A histidine, carried on a loop near an aspartate, is the most distinctive residue of this site on an SGNH domain-containing protein from Pseudomonas. The starting minibinder meets the site mainly through its first strand and its helix.

Target sequence: MKFNQMVRGELSNYDTVVLGASWHAYVRDPSFESDFRQTLRQLTEAGKTVVIALRAPGFMGYDRECSKKSIKIPFMSCEKQTSYTDKGDYAANKLVGKIALEYPRTSIFGLRDLICRNGTCSAYLNGSPLYYDEGHLSIPGSEMLGAEALRTKVLPLGLLEILSRSGEPIAKISNE

Starting binder: SSVSLLFIFFNDDDDDDFKVLFELKAFLESLLELKVSDDDDDVDLKVIFIDDDGDATPIKIKRR

The predicted pose of the binder on its target:
Amino acid sequence: MKFNQMVRGELSNYDTVVLGASWHAYVRDPSFESDFRQTLRQLTEAGKTVVIALRAPGFMGYDRECSKKSIKIPFMSCEKQTSYTDKGDYAANKLVGKIALEYPRTSIFGLRDLICRNGTCSAYLNGSPLYYDEGHLSIPGSEMLGAEALRTKVLPLGLLEILSRSGEPIAKISNE
Amino acid sequence: SSVSLLFIFFNDDDDDDFKVLFELKAFLESLLELKVSDDDDDVDLKVIFIDDDGDATPIKIKRR
């Protein structure tokens, strides 16, 4: 991973940096771990707070138009026609998370704990779809997960680091 | 209050990566009970995509 002059210029304007990628695609490269550690070292030595955004769970068979199709098909369950699929995302998320936690001011952020409960993962929340496609949350799904986190007080790791450097919204999230 | 973040995303596939940007912003805005407005005091997410050639494309996301 390399930073050009434009990225370096933007870094000077921010105290908190979120790094995202389809990590499973990168961890296959033999040089990835060394490059990732170098990136984390450079950012943390520059005094940045770093958050690693983990990839959300994927679901085979997910069709965002299923609810429209189910109107005409009795007993159809859109949720039961999808299945959690791990295409190396869980192992990649664990690796990058393990490395990240070796560095100061570095944490992980992920939505898995809101999507997977009691060993069961669903692409739906209370019957409503969370996803745009098999591997990406939709905008409405992300909004629903934010509301669900607030309601249940199941807060993702790394959330406080995201919020503490940019303002003081903590009272809405953690007071009870 | 507002949240201001620099998101750096490393990716080879341009079309799907914009969905990741909207996921984080939408999640944070809903969690903080922020509404879309023309004001600049909601989640301010600056995004940079880094492609295979190392070219960076900055995108500043505001919810309208």

All structures and outcomes here are computed, and none has been tested by experiment. Each variant is compared with the parent, the best design so far. Mutated residues are the binder's, and the residues they touch are the target's.

Q: Leu5, on the first strand, packs against Thr16, Val18 and Ile162. Predict the effect of glutamine in place of Leu5 on complex formation.

A: Complex formation is predicted to be disfavoured, and no reliable pose emerges. A polar amide probably suits this largely hydrophobic patch poorly.

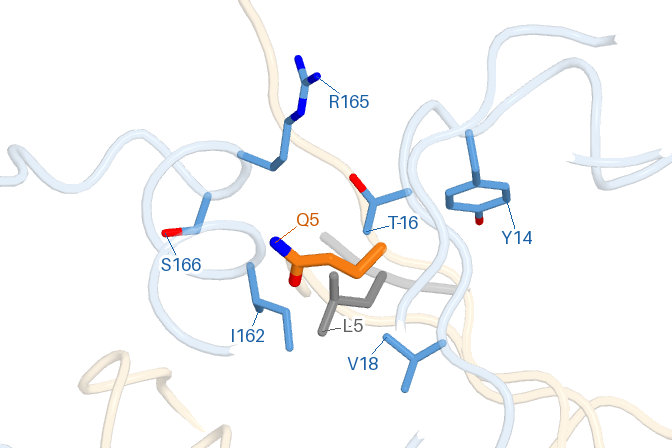
Glutamine in place of Leu5 near Thr16, Val18 and Ile162, with the old side chain gray, the new one orange and target residues blue. Only one of the repeated predictions is pictured each time, with dashes for its possible hydrogen bonds; a bond that most other predictions lack is treated as absent in the text.

Q: On the helix, Leu28 touches Ile162 and Ser30 hydrogen-bonds to the backbone of Glu143 and Ala147; on the third strand, Pro58 touches Met6. Statement: valine in place of Leu28, asparagine in place of Ser30 and histidine in place of Pro58 would impair recognition. True?

A: Not true; predicted recognition stays steady, and the parent remains. Val28 loses contact, Asn30 touches only Gly146, and His58 keeps Met6. The pose shifts, and a new salt bridge from binder Glu23 to Arg55 may compensate.

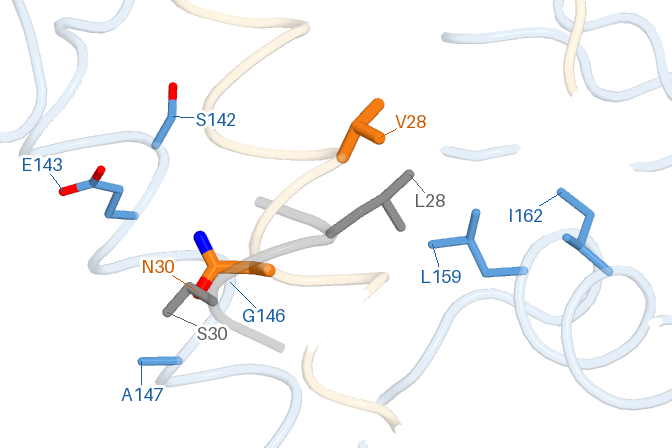
Asparagine in place of Ser30 and valine in place of Leu28, with Glu143, Gly146 and Ile162.

Q: Helix residue Leu31 contacts Gly146, Ala149, Leu150 and Leu159, while Leu32 contacts Leu163. With isoleucine in place of Leu31 and glutamine in place of Leu32, how does binding compare?

A: It is predicted to be comparable, so neither mutation is kept. Ile31 retains Gly146 and Leu150, and Gln32 grazes Leu163. This stretch seems to tolerate some lost packing.

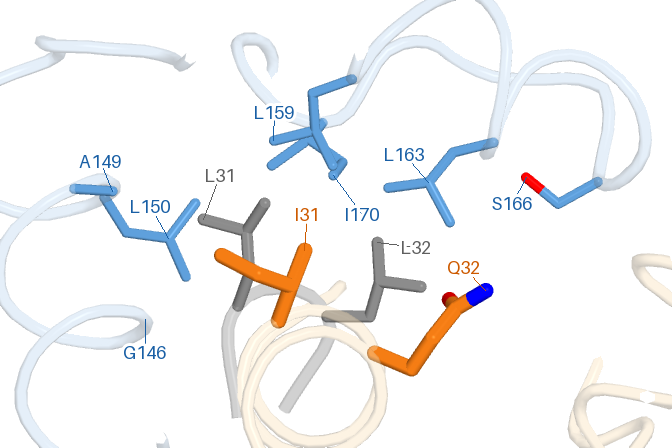
Isoleucine in place of Leu31 and glutamine in place of Leu32, with Gly146, Leu150 and Leu163.

Q: Asp12, in a loop, brushes Tyr26, and Asp55, on the third strand, brushes Asn4. Summarise the consequence of lysine in place of Asp12 and asparagine in place of Asp55.

A: Greatly enhanced predicted binding; this becomes the parent. Lys12 lies against Ala25 and Tyr26, while Asn55 still only skims Asn4. Lysine's reach and positive charge may suit a spot near target Asp29, though neither mutation is tested alone.

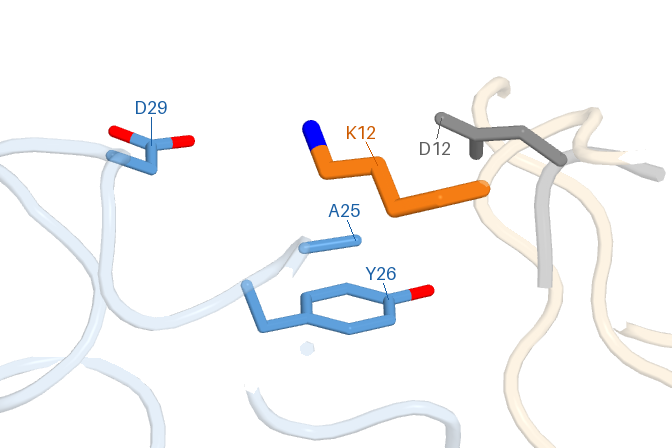
Lysine in place of Asp12, with Ala25, Tyr26 and Asp29.

Q: On the first strand, Leu6 contacts Leu11, Tyr14 and Val17, and Phe10 contacts Met1, Phe3, Leu19 and Tyr26. What are methionine in place of Leu6 and histidine in place of Phe10 likely to do?

A: Likely diminish binding; both are dropped. Met6 trades Val17 for Glu10, and His10 hydrogen-bonds to Tyr26 but loses Phe3 and Leu19. Backbone pairing survives, so poorer hydrophobic packing is the probable cost.

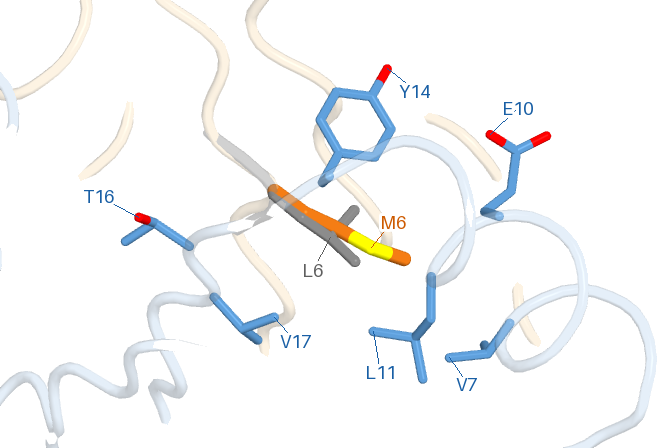
Methionine in place of Leu6, with Glu10, Leu11, Tyr14 and Val17.

Q: Lys19, on the helix, forms a salt bridge with Asp133 and rests on His136. Predict the outcome of phenylalanine in place of Lys19.

A: Complex formation is predicted to be strongly disfavoured. Phe19 gives up both partners for Tyr132. This polar loop appears to prefer a flexible, positive side chain.

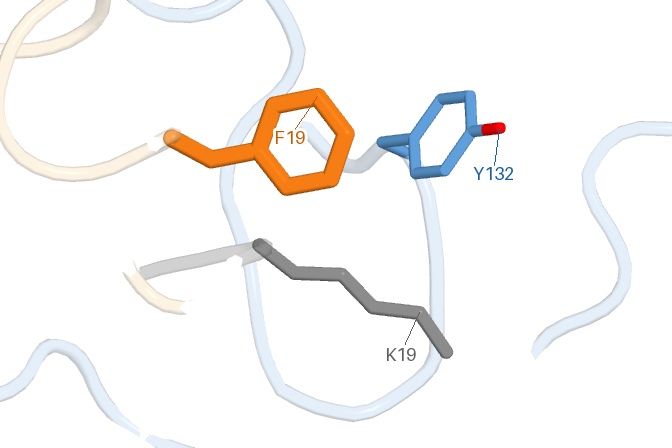
Phenylalanine in place of Lys19 beside Tyr132, with the old binder laid onto the new pose.

Q: Strand residue Ile8 contacts Phe3, Val17 and Leu19; Lys12 contacts Ala25 and Tyr26; helix residue Glu23 hydrogen-bonds to the backbone of Leu137. Statement: tyrosine in place of Ile8, phenylalanine in place of Lys12 and valine in place of Glu23 would impair recognition. True?

A: True; predicted recognition is severely impaired, with no dependable pose. Tyrosine may crowd its pocket, and valine's side chain cannot hydrogen-bond, but the three effects cannot be separated.

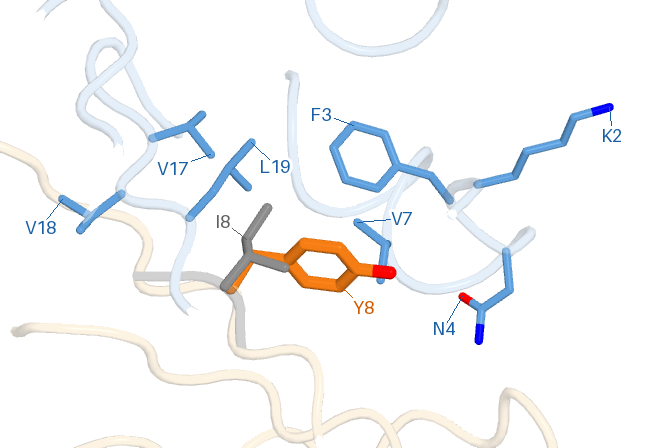
Tyrosine in place of Ile8, with Phe3, Val17 and Leu19.

Q: Leu6 sits against Leu11, Tyr14 and Val17, helix residue Phe22 grazes Ile139, and Lys46, on the second strand, touches Glu10 and Tyr14. How does a variant with glutamate in place of Leu6, glycine in place of Phe22 and arginine in place of Lys46 compare?

A: It is predicted to bind far worse and finds no trustworthy pose. Glutamate would put charge among hydrophobic residues near target Glu10, and glycine may loosen the helix.

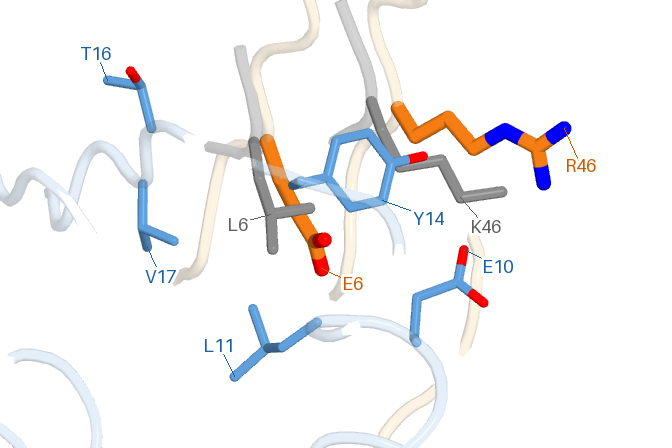
Glutamate in place of Leu6 and arginine in place of Lys46, with Glu10, Leu11 and Tyr14.

Q: Leu5 now touches Thr16, Val18 and Leu159, and Ile50, on the second strand, touches Phe3. Summarise the consequence of asparagine in place of Leu5 and serine in place of Ile50.

A: Reduced predicted binding. Asn5 keeps only Thr16, and Ser50 has no stable partner. Both mutations remove hydrophobic surface, and either could be responsible.

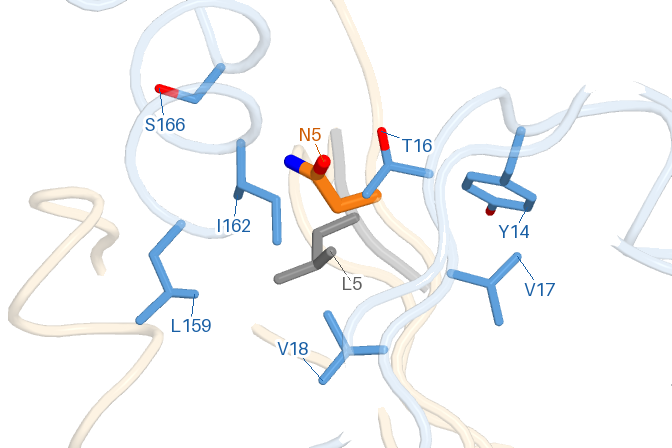
Asparagine in place of Leu5, with Thr16, Val18 and Leu159.

Q: Along the helix, Lys19 meets Asp133 and His136, Leu28 has no lasting contact, and Val36 skims Ser166. What are glutamate in place of Lys19 and phenylalanine in place of both Leu28 and Val36 likely to do?

A: Likely diminish binding. Phe28 reaches Phe109 and Leu159, and Phe36 meets Ser166, but Glu19 keeps only His136. Negative charge near Asp133 may outweigh the added packing.

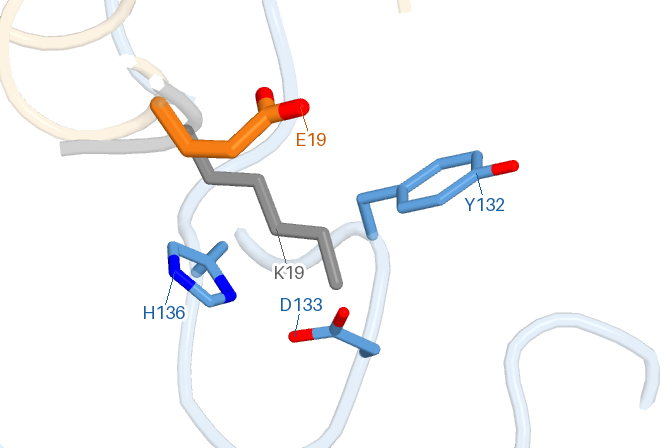
Glutamate in place of Lys19, with Tyr132, Asp133 and His136.

Q: Phe22 grazes Ile139, and Ala26, a helical turn away, packs against it. Predict the outcome of tryptophan in place of Phe22 and leucine in place of Ala26.

A: Complex formation is predicted to be strongly disfavoured. Both new residues contact Ile139, while binder Leu5 loses Val18 and Leu159. The extra bulk may disturb how the whole binder sits.

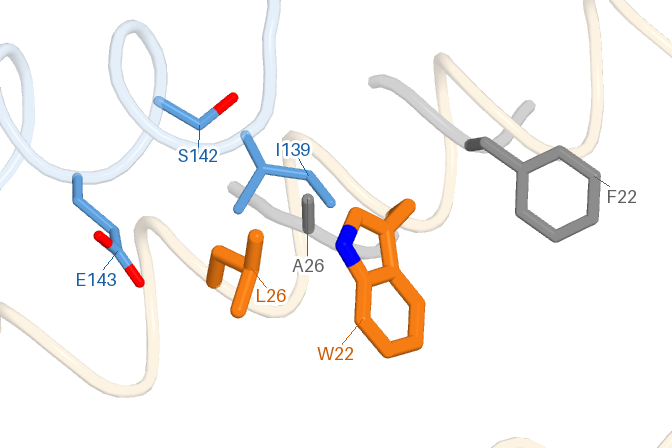
Leucine in place of Ala26 and tryptophan in place of Phe22, with Ile139, Ser142 and Glu143.

Q: Phe7, on the first strand, rests on Val18. Statement: leucine in place of Phe7 would impair recognition. True?

A: Not true; recognition is predicted to improve, and Leu7 is carried forward. It still rests on Val18, and the contacts do not explain the gain. Binder Lys19 even loses its salt bridge, so that bond appears dispensable.

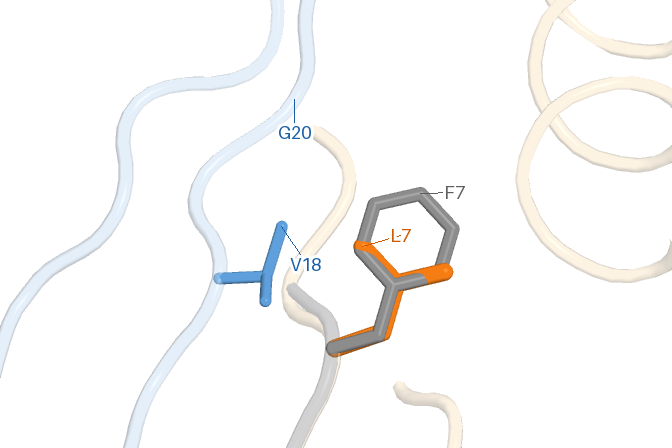
Leucine in place of Phe7, with Val18 and Gly20.

Q: The backbone of Asn11 hydrogen-bonds to Tyr26, Ser30 bonds to the backbone of Glu143 and Ala147, and Lys46 touches Tyr14. With serine in place of Asn11, lysine in place of Ser30 and leucine in place of Lys46, how does binding compare?

A: It is predicted to be better, and all three are kept. Ser11 preserves the backbone bond, Lys30 loses its hydrogen bonds but lies against Glu143 and Gly146, and Leu46 covers Glu10 and Tyr14. Charge complementarity with Glu143 may help, though no mutation is isolated.

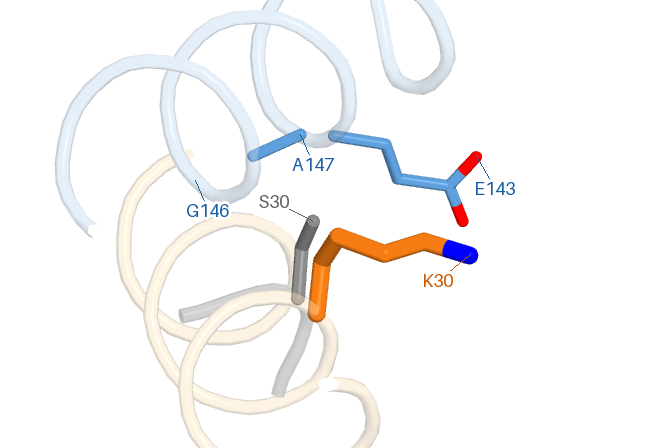
Lysine in place of Ser30, with Glu143, Gly146 and Ala147.

Q: Ser4, early in the first strand, touches Tyr14. Summarise the consequence of lysine in place of Ser4.

A: Essentially unaltered predicted binding, so serine stays. Lys4 keeps Tyr14 and adds a hydrogen bond to the backbone of Asn13, perhaps too exposed to water to matter.

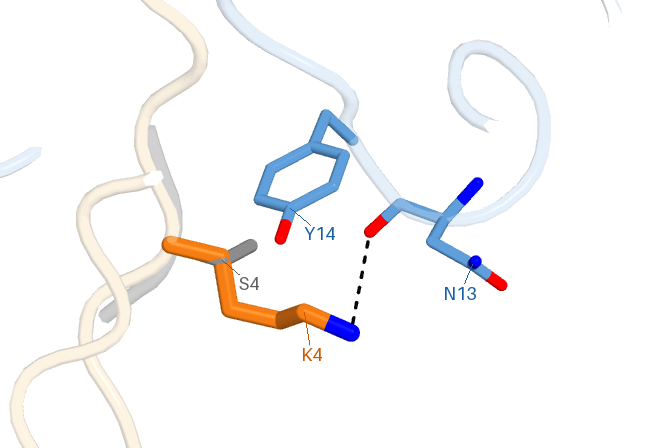
Lysine in place of Ser4, with Asn13 and Tyr14.

Q: Leu7 touches Val18, and Phe10 touches Met1, Phe3 and Tyr26. What are isoleucine in place of Leu7 and histidine in place of Phe10 likely to do?

A: Likely diminish binding. Ile7 keeps Val18, but His10 again loses Phe3. Both variants with this histidine fare worse, suggesting a preference for the nonpolar ring, although each carries another mutation.

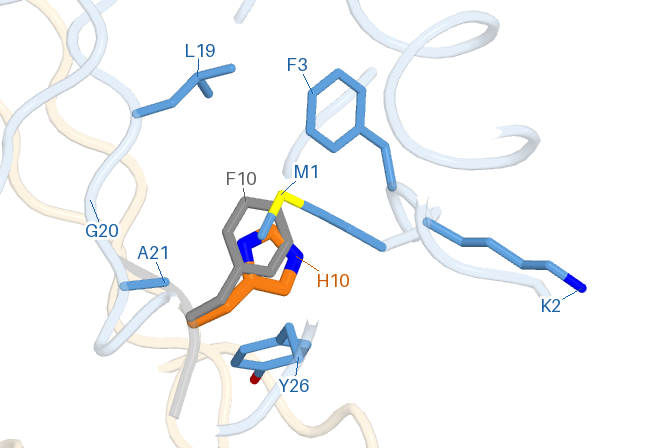
Histidine in place of Phe10, with Met1, Phe3 and Tyr26.

Q: Leu5 contacts Thr16, Val18, Leu159 and Ile162, and Ile8 contacts Phe3, Val17 and Leu19. Predict the outcome of asparagine in place of Leu5 and valine in place of Ile8.

A: Complex formation is predicted to be strongly disfavoured. Asn5 retains only Ile162, and Val8 packs only against Leu19, though its backbone bonds persist. Strand pairing seems insufficient without side chains that fill the neighbouring hollows.

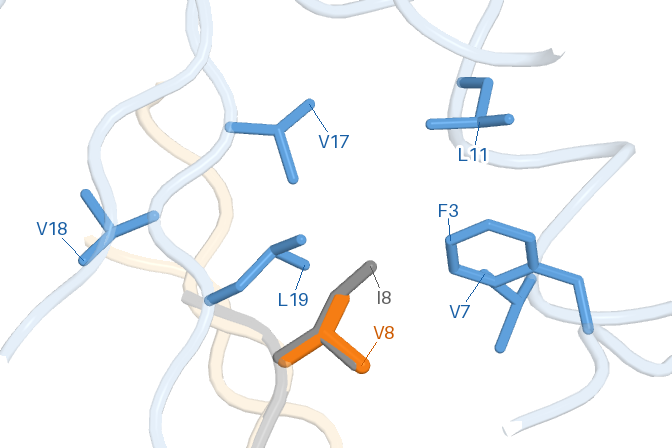
Valine in place of Ile8, with Phe3, Val17 and Leu19.

Q: On the helix, Leu21 makes no lasting contact and Leu28 brushes Leu159. Statement: phenylalanine in place of both Leu21 and Leu28 would impair recognition. True?

A: Not true; recognition is predicted to improve, and both are kept. Phe21 stays off the target, while Phe28 spans Val18 and Leu159, plausibly filling a hydrophobic gap. Phe28 also appears in the poorer variant with Glu19, so any benefit depends on its companions.

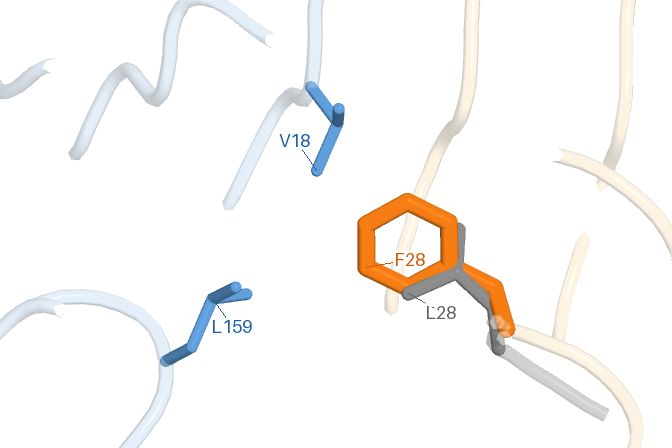
Phenylalanine in place of Leu28, with Val18 and Leu159.

This variant is the best overall, with a confidently modelled interface and far better predicted binding than the start.

Final binder: SSVSLLLIFFSKDDDDDFKVFFELKAFFEKLLELKVSDDDDDVDLLVIFIDDDGNATPIKIKRR

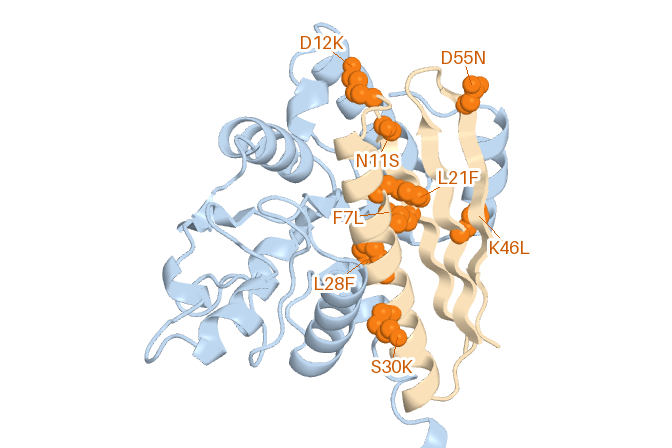
The final complex, with the target pale blue, the binder pale orange and side chains that differ from the start as orange spheres.

The predictions favour a binder strand that pairs with the target backbone at Thr16, Val18 and Gly20 and carries hydrophobic side chains: leucine at binder positions 5, 6 and 7, isoleucine at 8 and phenylalanine at 10. On the binder helix, Phe27, Phe28 and Leu31 cover the hydrophobic surface around target Phe109, Val18 and Leu150.

Polar residues suit the margins. Binder Lys12 forms a salt bridge with target Asp29 in the final model, Lys19 rests on His136, Glu23 bonds to the backbone of Leu137, and Lys30 lies against Glu143. The models argue against polar residues at the strand's packed positions, a larger or smaller residue at 8, an aromatic or acidic residue at 19, and added bulk at 22 and 26 together, although much of this evidence comes from combined mutations.